Mutating an antibody Fv against a PadR-like transcriptional regulator

The target is a PadR-like family transcriptional regulator from Chloroflexota: MNTSDLTTLSTELALLGFVHQQPTYGYDIYRRLTETPELRLIWRIKQSRLYALLARLEEAGLLHATLEPQDGRPPRKVYSLTAAGESAFSRWLVQPVQLPREMRLEFMLKLYFAQQEAGAAARLVAGQQAVCARWLATQAGDEAASPYVRAVRRYRRGHIEAIRAWLATLVDDPVMAGAANSIPQPQ

The starting Fv, numbered sequentially along each chain, is: VH: EVQLVESGGGLVQPGGSLRLSCAASGFTFSYHDMNWVRQAPGKGLEWVSYISILRGRSYYADSVKGRFTISRDNAKNSLYLQMNSLRAEDTAVYYCARGRPFASDMSSPNYLDYWGQGTLVTVSS VL: DIVMTQSPLSLPVTPGEPASISCRSSQSLDFLGRKPNLDWYLQKPGQSPQLLIYLVSKRASGVPDRFSGSGSGTDFTLKISRVEAEDVGVYYCMQLKGSYTFGQGTRLEIK

Modelled complex:
Amino acid sequence: MNTSDLTTLSTELALLGFVHQQPTYGYDIYRRLTETPELRLIWRIKQSRLYALLARLEEAGLLHATLEPQDGRPPRKVYSLTAAGESAFSRWLVQPVQLPREMRLEFMLKLYFAQQEAGAAARLVAGQQAVCARWLATQAGDEAASPYVRAVRRYRRGHIEAIRAWLATLVDDPVMAGAANSIPQPQ
Amino acid sequence: EVQLVESGGGLVQPGGSLRLSCAASGFTFSYHDMNWVRQAPGKGLEWVSYISILRGRSYYADSVKGRFTISRDNAKNSLYLQMNSLRAEDTAVYYCARGRPFASDMSSPNYLDYWGQGTLVTVSS
Amino acid sequence: DIVMTQSPLSLPVTPGEPASISCRSSQSLDFLGRKPNLDWYLQKPGQSPQLLIYLVSKRASGVPDRFSGSGSGTDFTLKISRVEAEDVGVYYCMQLKGSYTFGQGTRLEIK
């Protein structure tokens, strides 16, 4: 197994969020990714890549698909969550990201879906604050290090401090209260 | 110490109803998916039902779908199984089983790391 | 549903000798290039089941290192390097791909 697949797996689990409320099909998910302002800010994905990821989730048993006939067109797959898929999504949703670089995409996707579930956003943010504290504890300086190493470490610490400050602003932010039913319903 | 204590088992006639409870202690109940697993006398294990840490999502084995309802009350640290339209083949010891905490490796779904002692349900005409 | 088939169903062993239990699934348990959700449980006489191995090969807390798991795809194995009297019981494999399915069990007994 290629180690690069581990990083895409975690983002791939975000796709389960689109079927968490109700079954839907791949084009509906693609449309929501490309037409929802919040999601366009954080995630761009080609349609062919999205369909490949959905097929991987189905093969892994996280999604179940049924074929729906369509007039004059090939049948379409309608996806629903399995018990395994629900378990994976529920855990993914409230688990903080483990690396600072994951804050840009994966954490933002977690927050997008967590605001839609009572209590989930608060759990996610609190957990992420604890991880940030751990990141800062491991950034203790080494004054014997070269000027270049010290400059890089200063940049990294500044980045983590900015994340921590931002997370603190979320605790009482309206985003934590959630937006009911913000995902368009399919016809 | 982690404890799961099932109750509510007993003798019931076919077509009857019974409600099982599982009292949890020694861990943060709301952080764990929960399961019911049954074992007919002299037989192997059969998964019955699953309820996620996010309230409102539950899943059932085909053999009980439409007849059994799993629920949880996080404020009371309790898991429930409402069993309706009971049949002789539902006779079994019913176990409450804990799933992994949310803080563990998210790449895999639940293993069942703690099990209660079970409660016997006998469905006899 | 995925059917899990264990072999053998009955396994008498002499204490101190190794034991091997096979579990085969009716379809691949591949999980996105990661280890499958394949667990092993032991039910000792008169007791509730207990977790032994998860994710094919990882030992649960407190499980002795004489227990090991391996396998991929459709074929999985639990091995006990030196059987002890306390290992008596019924061993179940379990998978979670979509929904949970247990094998039918392997009864390990001391000769």

Every structure and effect on binding here is a prediction model's presumably reasonable guess, and none is measured.

Round 1 makes heavy S104D and heavy N110E in the starting design, our first lead. Heavy S104 has no stable target contact, while heavy N110 hydrogen-bonds to target S87 and R91. The predicted effect of the pair on binding is detrimental. Heavy E110 keeps the bond to target S87 and forms a salt bridge with R91, and heavy D104 pairs with target R134, but heavy I53 leaves target S90. Stripping water from the new charges may cost more than their salt bridges repay. The starting design stays.

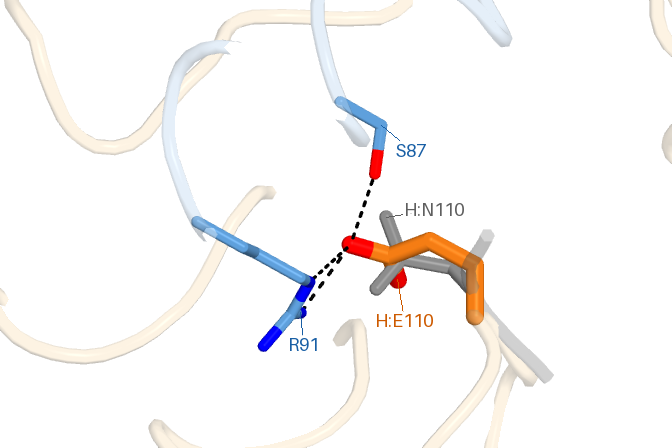
Heavy N110E, with the old side chain in gray, the new one in orange, and target S87 and R91 in blue. Throughout, dashed lines are the polar contacts of just the one model drawn; the description keeps to bonds found in a majority of the models.

Round 2 combines heavy R57S with light R34W. Heavy R57 lies against target H20 and E86 and hydrogen-bonds to the H20 backbone; light R34 rests on target M1, L6 and L9. With the current lead as the baseline, the pair sharply lowers predicted affinity. The model cannot place this binder reliably, so either the shortened heavy side chain or the bulky light one could be responsible.

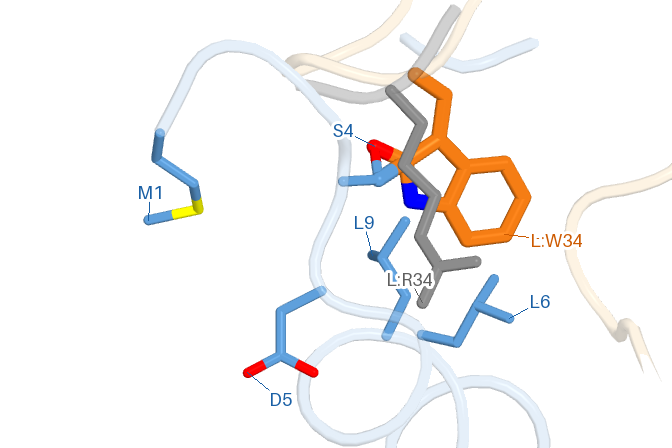
Light R34W near target M1, L6 and L9.

Round 3 tries heavy Y59R and light G98P. The tyrosine covers target T82, A83 and E86, and the glycine backbone hydrogen-bonds to the backbones of target G61, A83 and A84. Carrying both, the binder is predicted to be severely impaired in binding, and no trustworthy pose emerges. Proline lacks an amide hydrogen and restricts backbone shape, so it plausibly disrupts those bonds, though losing the tyrosine ring may also matter.

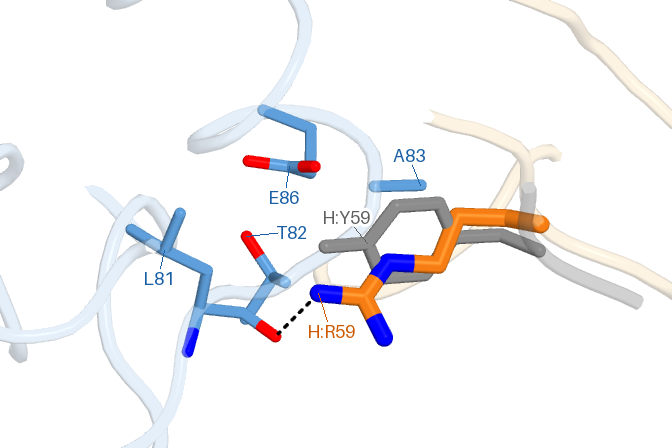
Heavy Y59R beside target L81, T82, A83 and E86.

Round 4 makes light Y100F, removing the hydroxyl from a CDR-L3 residue with no consistent target contact. The computed call is better. The phenylalanine only grazes target A83, and light R34 loses touch with target L6, so the contacts do not explain the gain. This variant becomes the current lead.

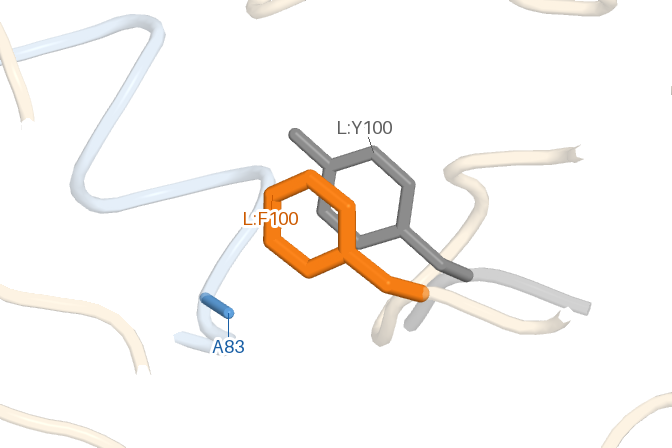
Light Y100F next to target A83.

Round 5 tests heavy D33Y in CDR-H1, where the aspartate hydrogen-bonds to target S87. Relative to the current lead, predicted binding deteriorates greatly. There is no dependable structure to inspect, but a large ring probably fits poorly in the space of a short acid. It also removes the charge that pairs with target R91 in the starting model.

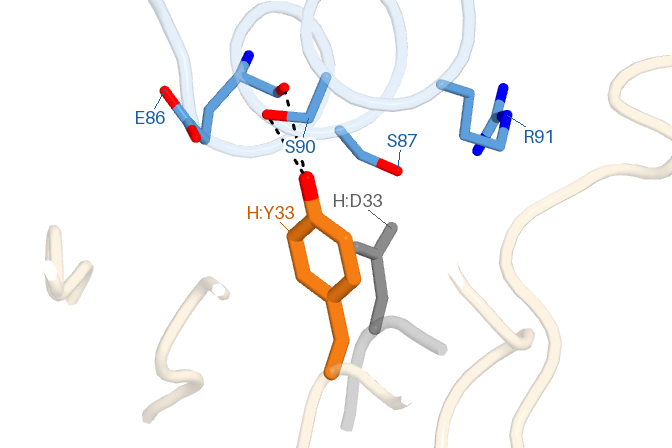
Heavy D33Y with target E86, S87, S90 and R91.

Round 6 introduces heavy S52R in CDR-H2. This serine sits against target E86 and hydrogen-bonds to it. The modelled effect on binding is strongly detrimental, and the binder's placement becomes uncertain. An arginine near a glutamate looks attractive by charge alone, but this site may have room only for a small side chain.

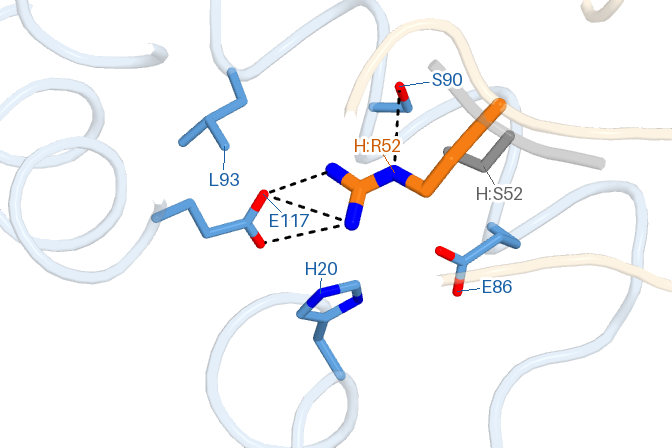
Heavy S52R among target H20, E86, S90, L93 and E117.

Round 7 makes heavy Y31Q, replacing a CDR-H1 ring that leans on target R123. Against the current lead, the mutation lowers predicted affinity. Glutamine makes only glancing contact with target R123, which suggests that a broad aromatic face suits this arginine better than a flexible amide does.

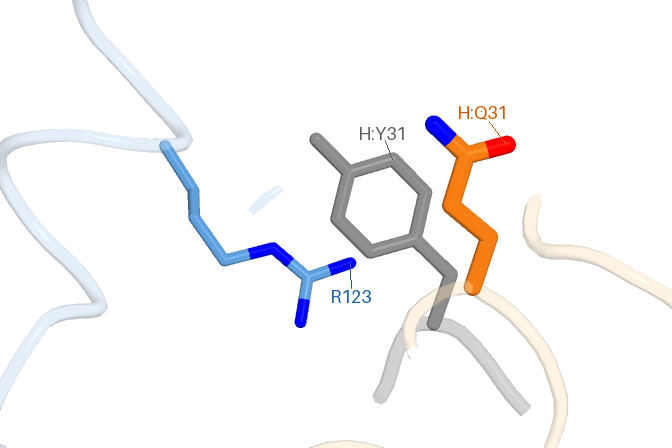
Heavy Y31Q beside target R123.

Round 8 tries light L32I in CDR-L1, where leucine nestles against target R56 and A60. With this mutation, the binder is expected to bind far more weakly than the current lead. Isoleucine holds no lasting contact with the target. The two residues are isomers, but isoleucine branches closer to the backbone, which may keep it from reaching the same surface.

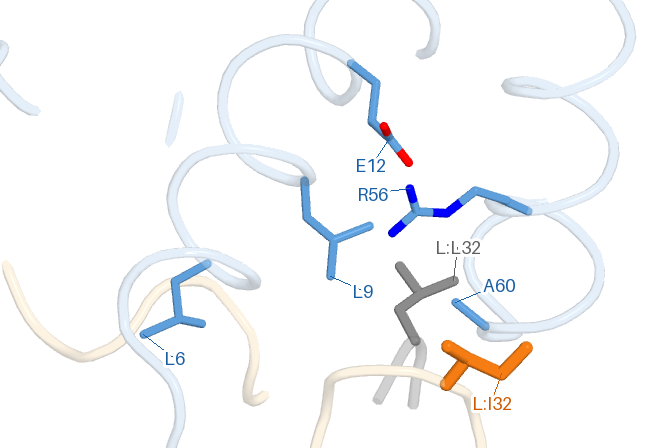
Light L32I with target L9, R56 and A60.

Round 9 pairs heavy P101D with heavy A103H in CDR-H3. The proline brushes target R91, and the alanine backbone hydrogen-bonds to target Q95. The predicted call is worse. Heavy D101 gains a backbone hydrogen bond to target R91, while heavy H103 loses the bond to target Q95 and scarcely meets it. That loss, or a looser loop without proline, could outweigh the new bond.

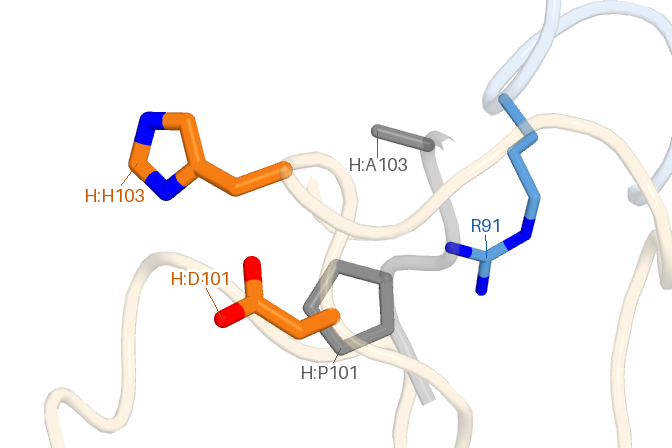
Heavy P101D and A103H near target R91, with the old binder laid onto the new pose.

Round 10 makes heavy R55F and light L32Y. Heavy R55 has no persistent target contact, and light L32 lies on target R56 and A60. Relative to the current lead, modelled binding deteriorates. Yet heavy F55 now meets target H20, F89, L93 and E117, and light Y32 keeps the leucine's partners while adding target L9 and a hydrogen bond to E12. Light L96 does lose target A84, so the larger rings may disturb the fit elsewhere. Added contacts alone do not establish an improvement.

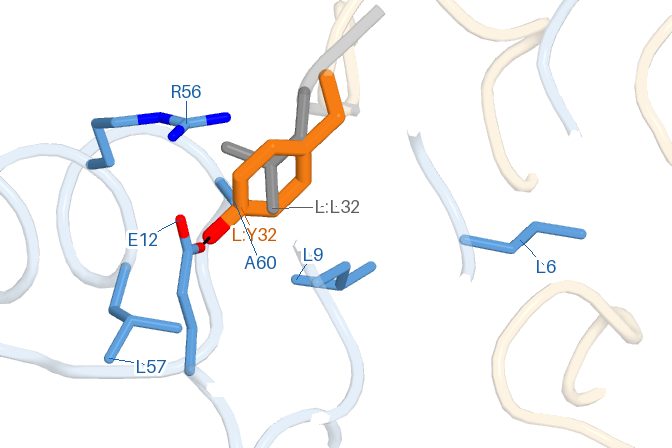
Light L32Y among target L9, E12, R56 and A60.

Round 11 combines heavy L54S with light K97R. The leucine fits against target H20, F89, S90 and E117. The lysine lies along target A60 and G61 and hydrogen-bonds to the E59 backbone. The computed effect on binding is severely detrimental, leaving no credible pose. Serine probably leaves the leucine's patch uncovered, although the arginine cannot be cleared of blame.

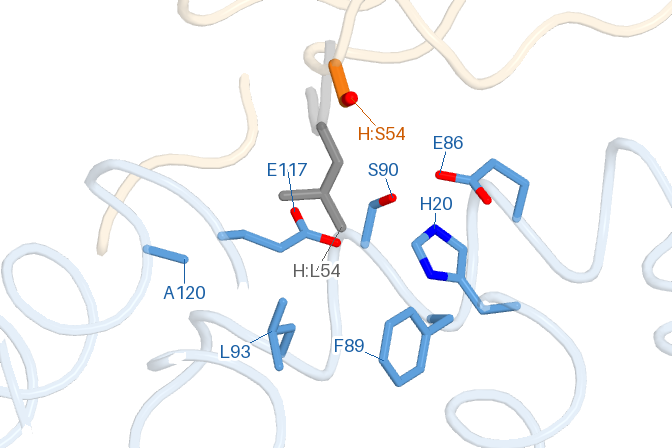
Heavy L54S with target H20, F89, S90 and E117.

Round 12 tests heavy Y31W and heavy L54F. The tyrosine contacts target R123, and the leucine contacts target H20, F89, S90 and E117. With the current lead as the baseline, the pair raises predicted affinity. Heavy W31 stays on target R123, while heavy F54 keeps target S90 and E117 and trades H20 and F89 for L93 and A120. Larger aromatic surfaces plausibly cover these helices better, though neither mutation can be credited separately. Both join light Y100F in the current lead.

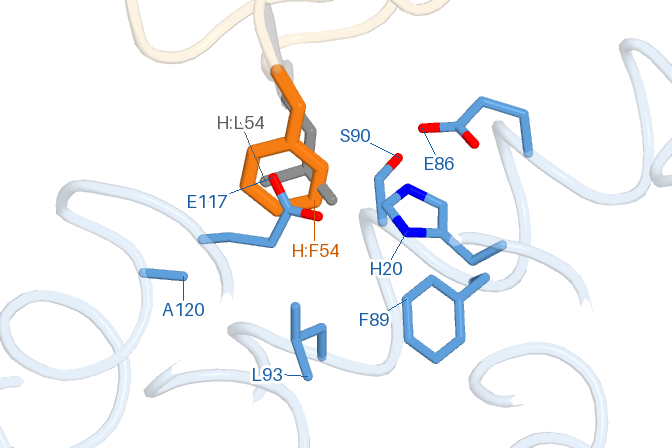
Heavy L54F among target S90, L93, E117 and A120.

Round 13 makes heavy S107N at a CDR-H3 position without a regular target partner. Carrying it, the binder is improved in predicted binding. The asparagine only skims target Q95, but heavy F102 gains contact with target S90, and heavy N110 gains a hydrogen bond to target R91. The benefit may therefore be indirect, through the way the loop settles. The mutation is carried forward.

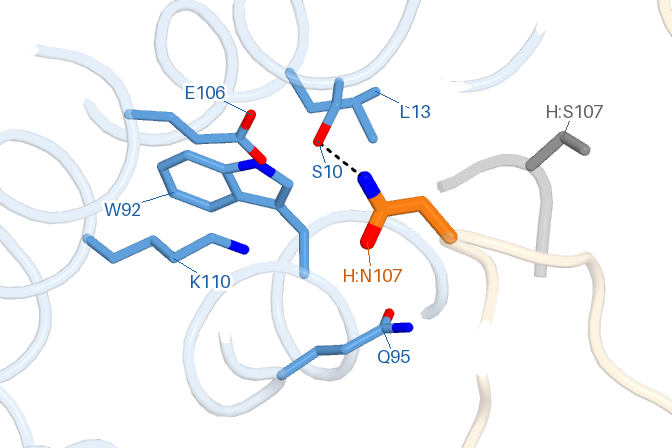
Heavy S107N near target L13, W92 and Q95, with the old binder laid onto the new pose.

Round 14 tries heavy F54M with light L96N. The phenylalanine covers target S90, L93, E117 and A120, and the leucine rests on target A84. The modelled call is far worse, with no reliable docking arrangement. Giving up a rigid ring and putting a polar amide beside an alanine could each weaken nonpolar packing, and this round cannot separate them.

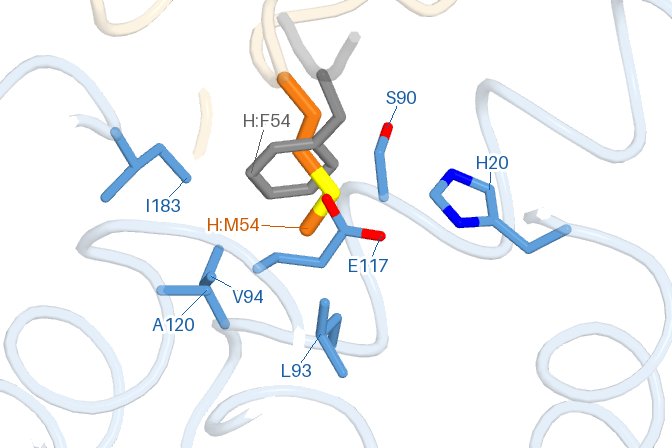
Heavy F54M with target S90, L93, E117 and A120.

Round 15 introduces heavy N107L, replacing the asparagine that lightly touches target Q95. Relative to the current lead, predicted binding deteriorates. Leucine reaches target L13, heavy M106 picks up target S10, and light F100 settles on target A83. However, heavy W31 loses target V94 and G119, which it touches in the current lead, and heavy F102 loses target S90. The hydrophobic residue may draw the loop toward a new patch at the expense of more useful contacts.

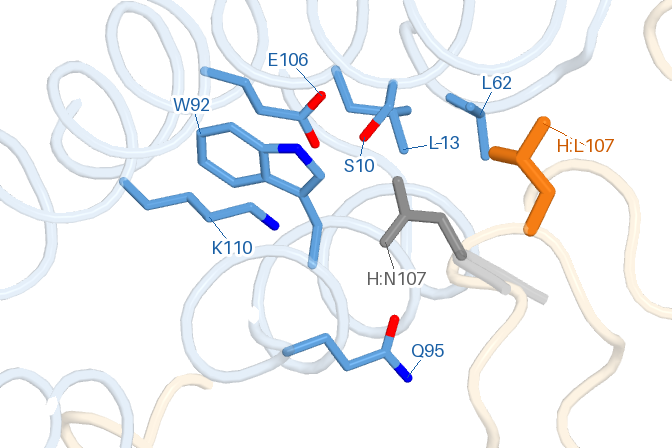
Heavy N107L near target S10, L13 and Q95.

Round 16 makes heavy R100K in CDR-H3. The arginine bonds through its backbone to target R91 and lies against it despite their like charges. The predicted effect on binding is neutral. Lysine keeps the backbone bond, and new hydrogen bonds link heavy S52, Y59 and S104 to target S90, L81 and Q98, respectively. Lost packing may be offset by these bonds and by reduced repulsion. The current lead keeps its arginine.

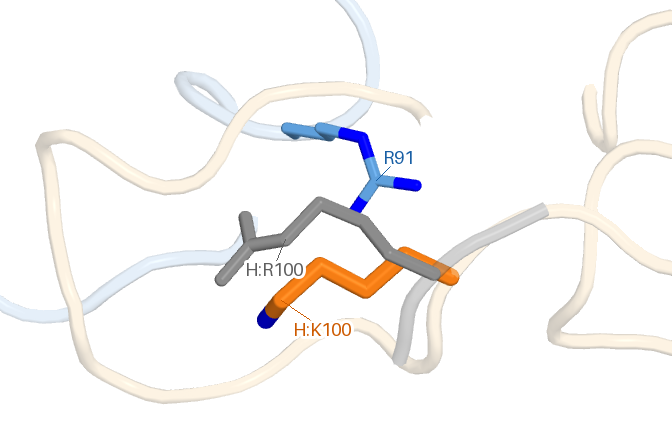
Heavy R100K beside target R91.

Round 17 tests heavy I53H in CDR-H2, where isoleucine just reaches target S90. Against the current lead, the mutation lowers computed affinity. Histidine presses on target S90 and hydrogen-bonds to its backbone, and the pose shifts. Heavy S30, Y50 and Y59 gain hydrogen bonds, but heavy W31 loses target V94 and G119, and heavy R100 loses its backbone bond to target R91. Accommodating histidine seems to cost more than it returns.

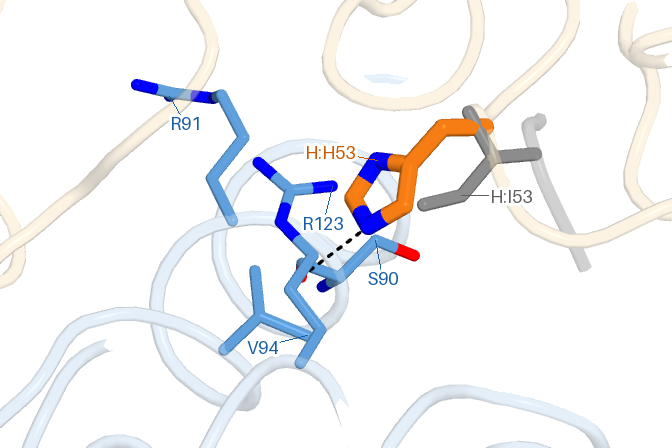
Heavy I53H with target S90, R91, V94 and R123.

The best design overall is the lead from round 13, carrying heavy Y31W, L54F and S107N with light Y100F. It is predicted to bind far better than the starting design, and its sequence is: VH: EVQLVESGGGLVQPGGSLRLSCAASGFTFSWHDMNWVRQAPGKGLEWVSYISIFRGRSYYADSVKGRFTISRDNAKNSLYLQMNSLRAEDTAVYYCARGRPFASDMNSPNYLDYWGQGTLVTVSS VL: DIVMTQSPLSLPVTPGEPASISCRSSQSLDFLGRKPNLDWYLQKPGQSPQLLIYLVSKRASGVPDRFSGSGSGTDFTLKISRVEAEDVGVYYCMQLKGSFTFGQGTRLEIK

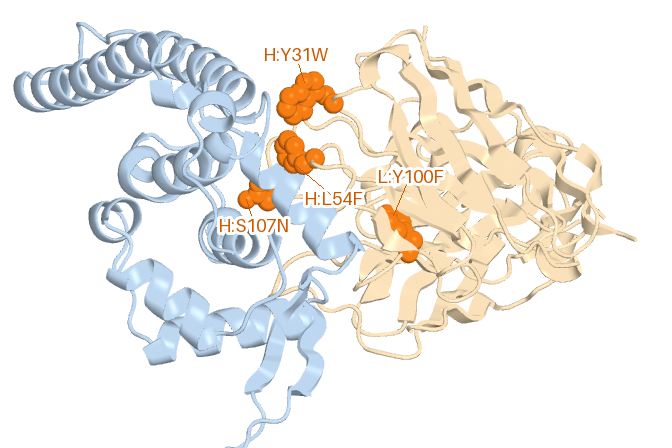
The final complex, with the target in pale blue, the binder in pale orange, and side chains that differ from the start as orange spheres.

Against this target, the predictions favor large aromatic residues at heavy 31 and 54, an advantage seen with the two together: tryptophan over target V94, G119 and R123, and phenylalanine over target S90, L93, E117 and A120. Along the target helix bearing E86, S87 and R91, they favor short polar side chains, namely heavy D33, S52 and N110, with the rings of heavy Y50, Y59 and F102 packed around them. The modelled light chain holds on through L32 against target R56 and A60, L96 against target A84, and the G98 backbone bonded to target G61, A83 and A84.

At the fringe of contact, the predictions prefer phenylalanine to tyrosine at light 100 and asparagine to serine or leucine at heavy 107, while heavy 100 accepts arginine or lysine. They argue against bulky replacements at heavy 33 and 52, glutamine at heavy 31, histidine at heavy 53 and isoleucine at light 32. Proline at light 98 and serine or methionine at heavy 54 are also suspect, though each is tested only alongside another mutation. Above all, they favor preserving the existing fit, since a new salt bridge, hydrogen bond or hydrophobic contact here often comes with losses elsewhere.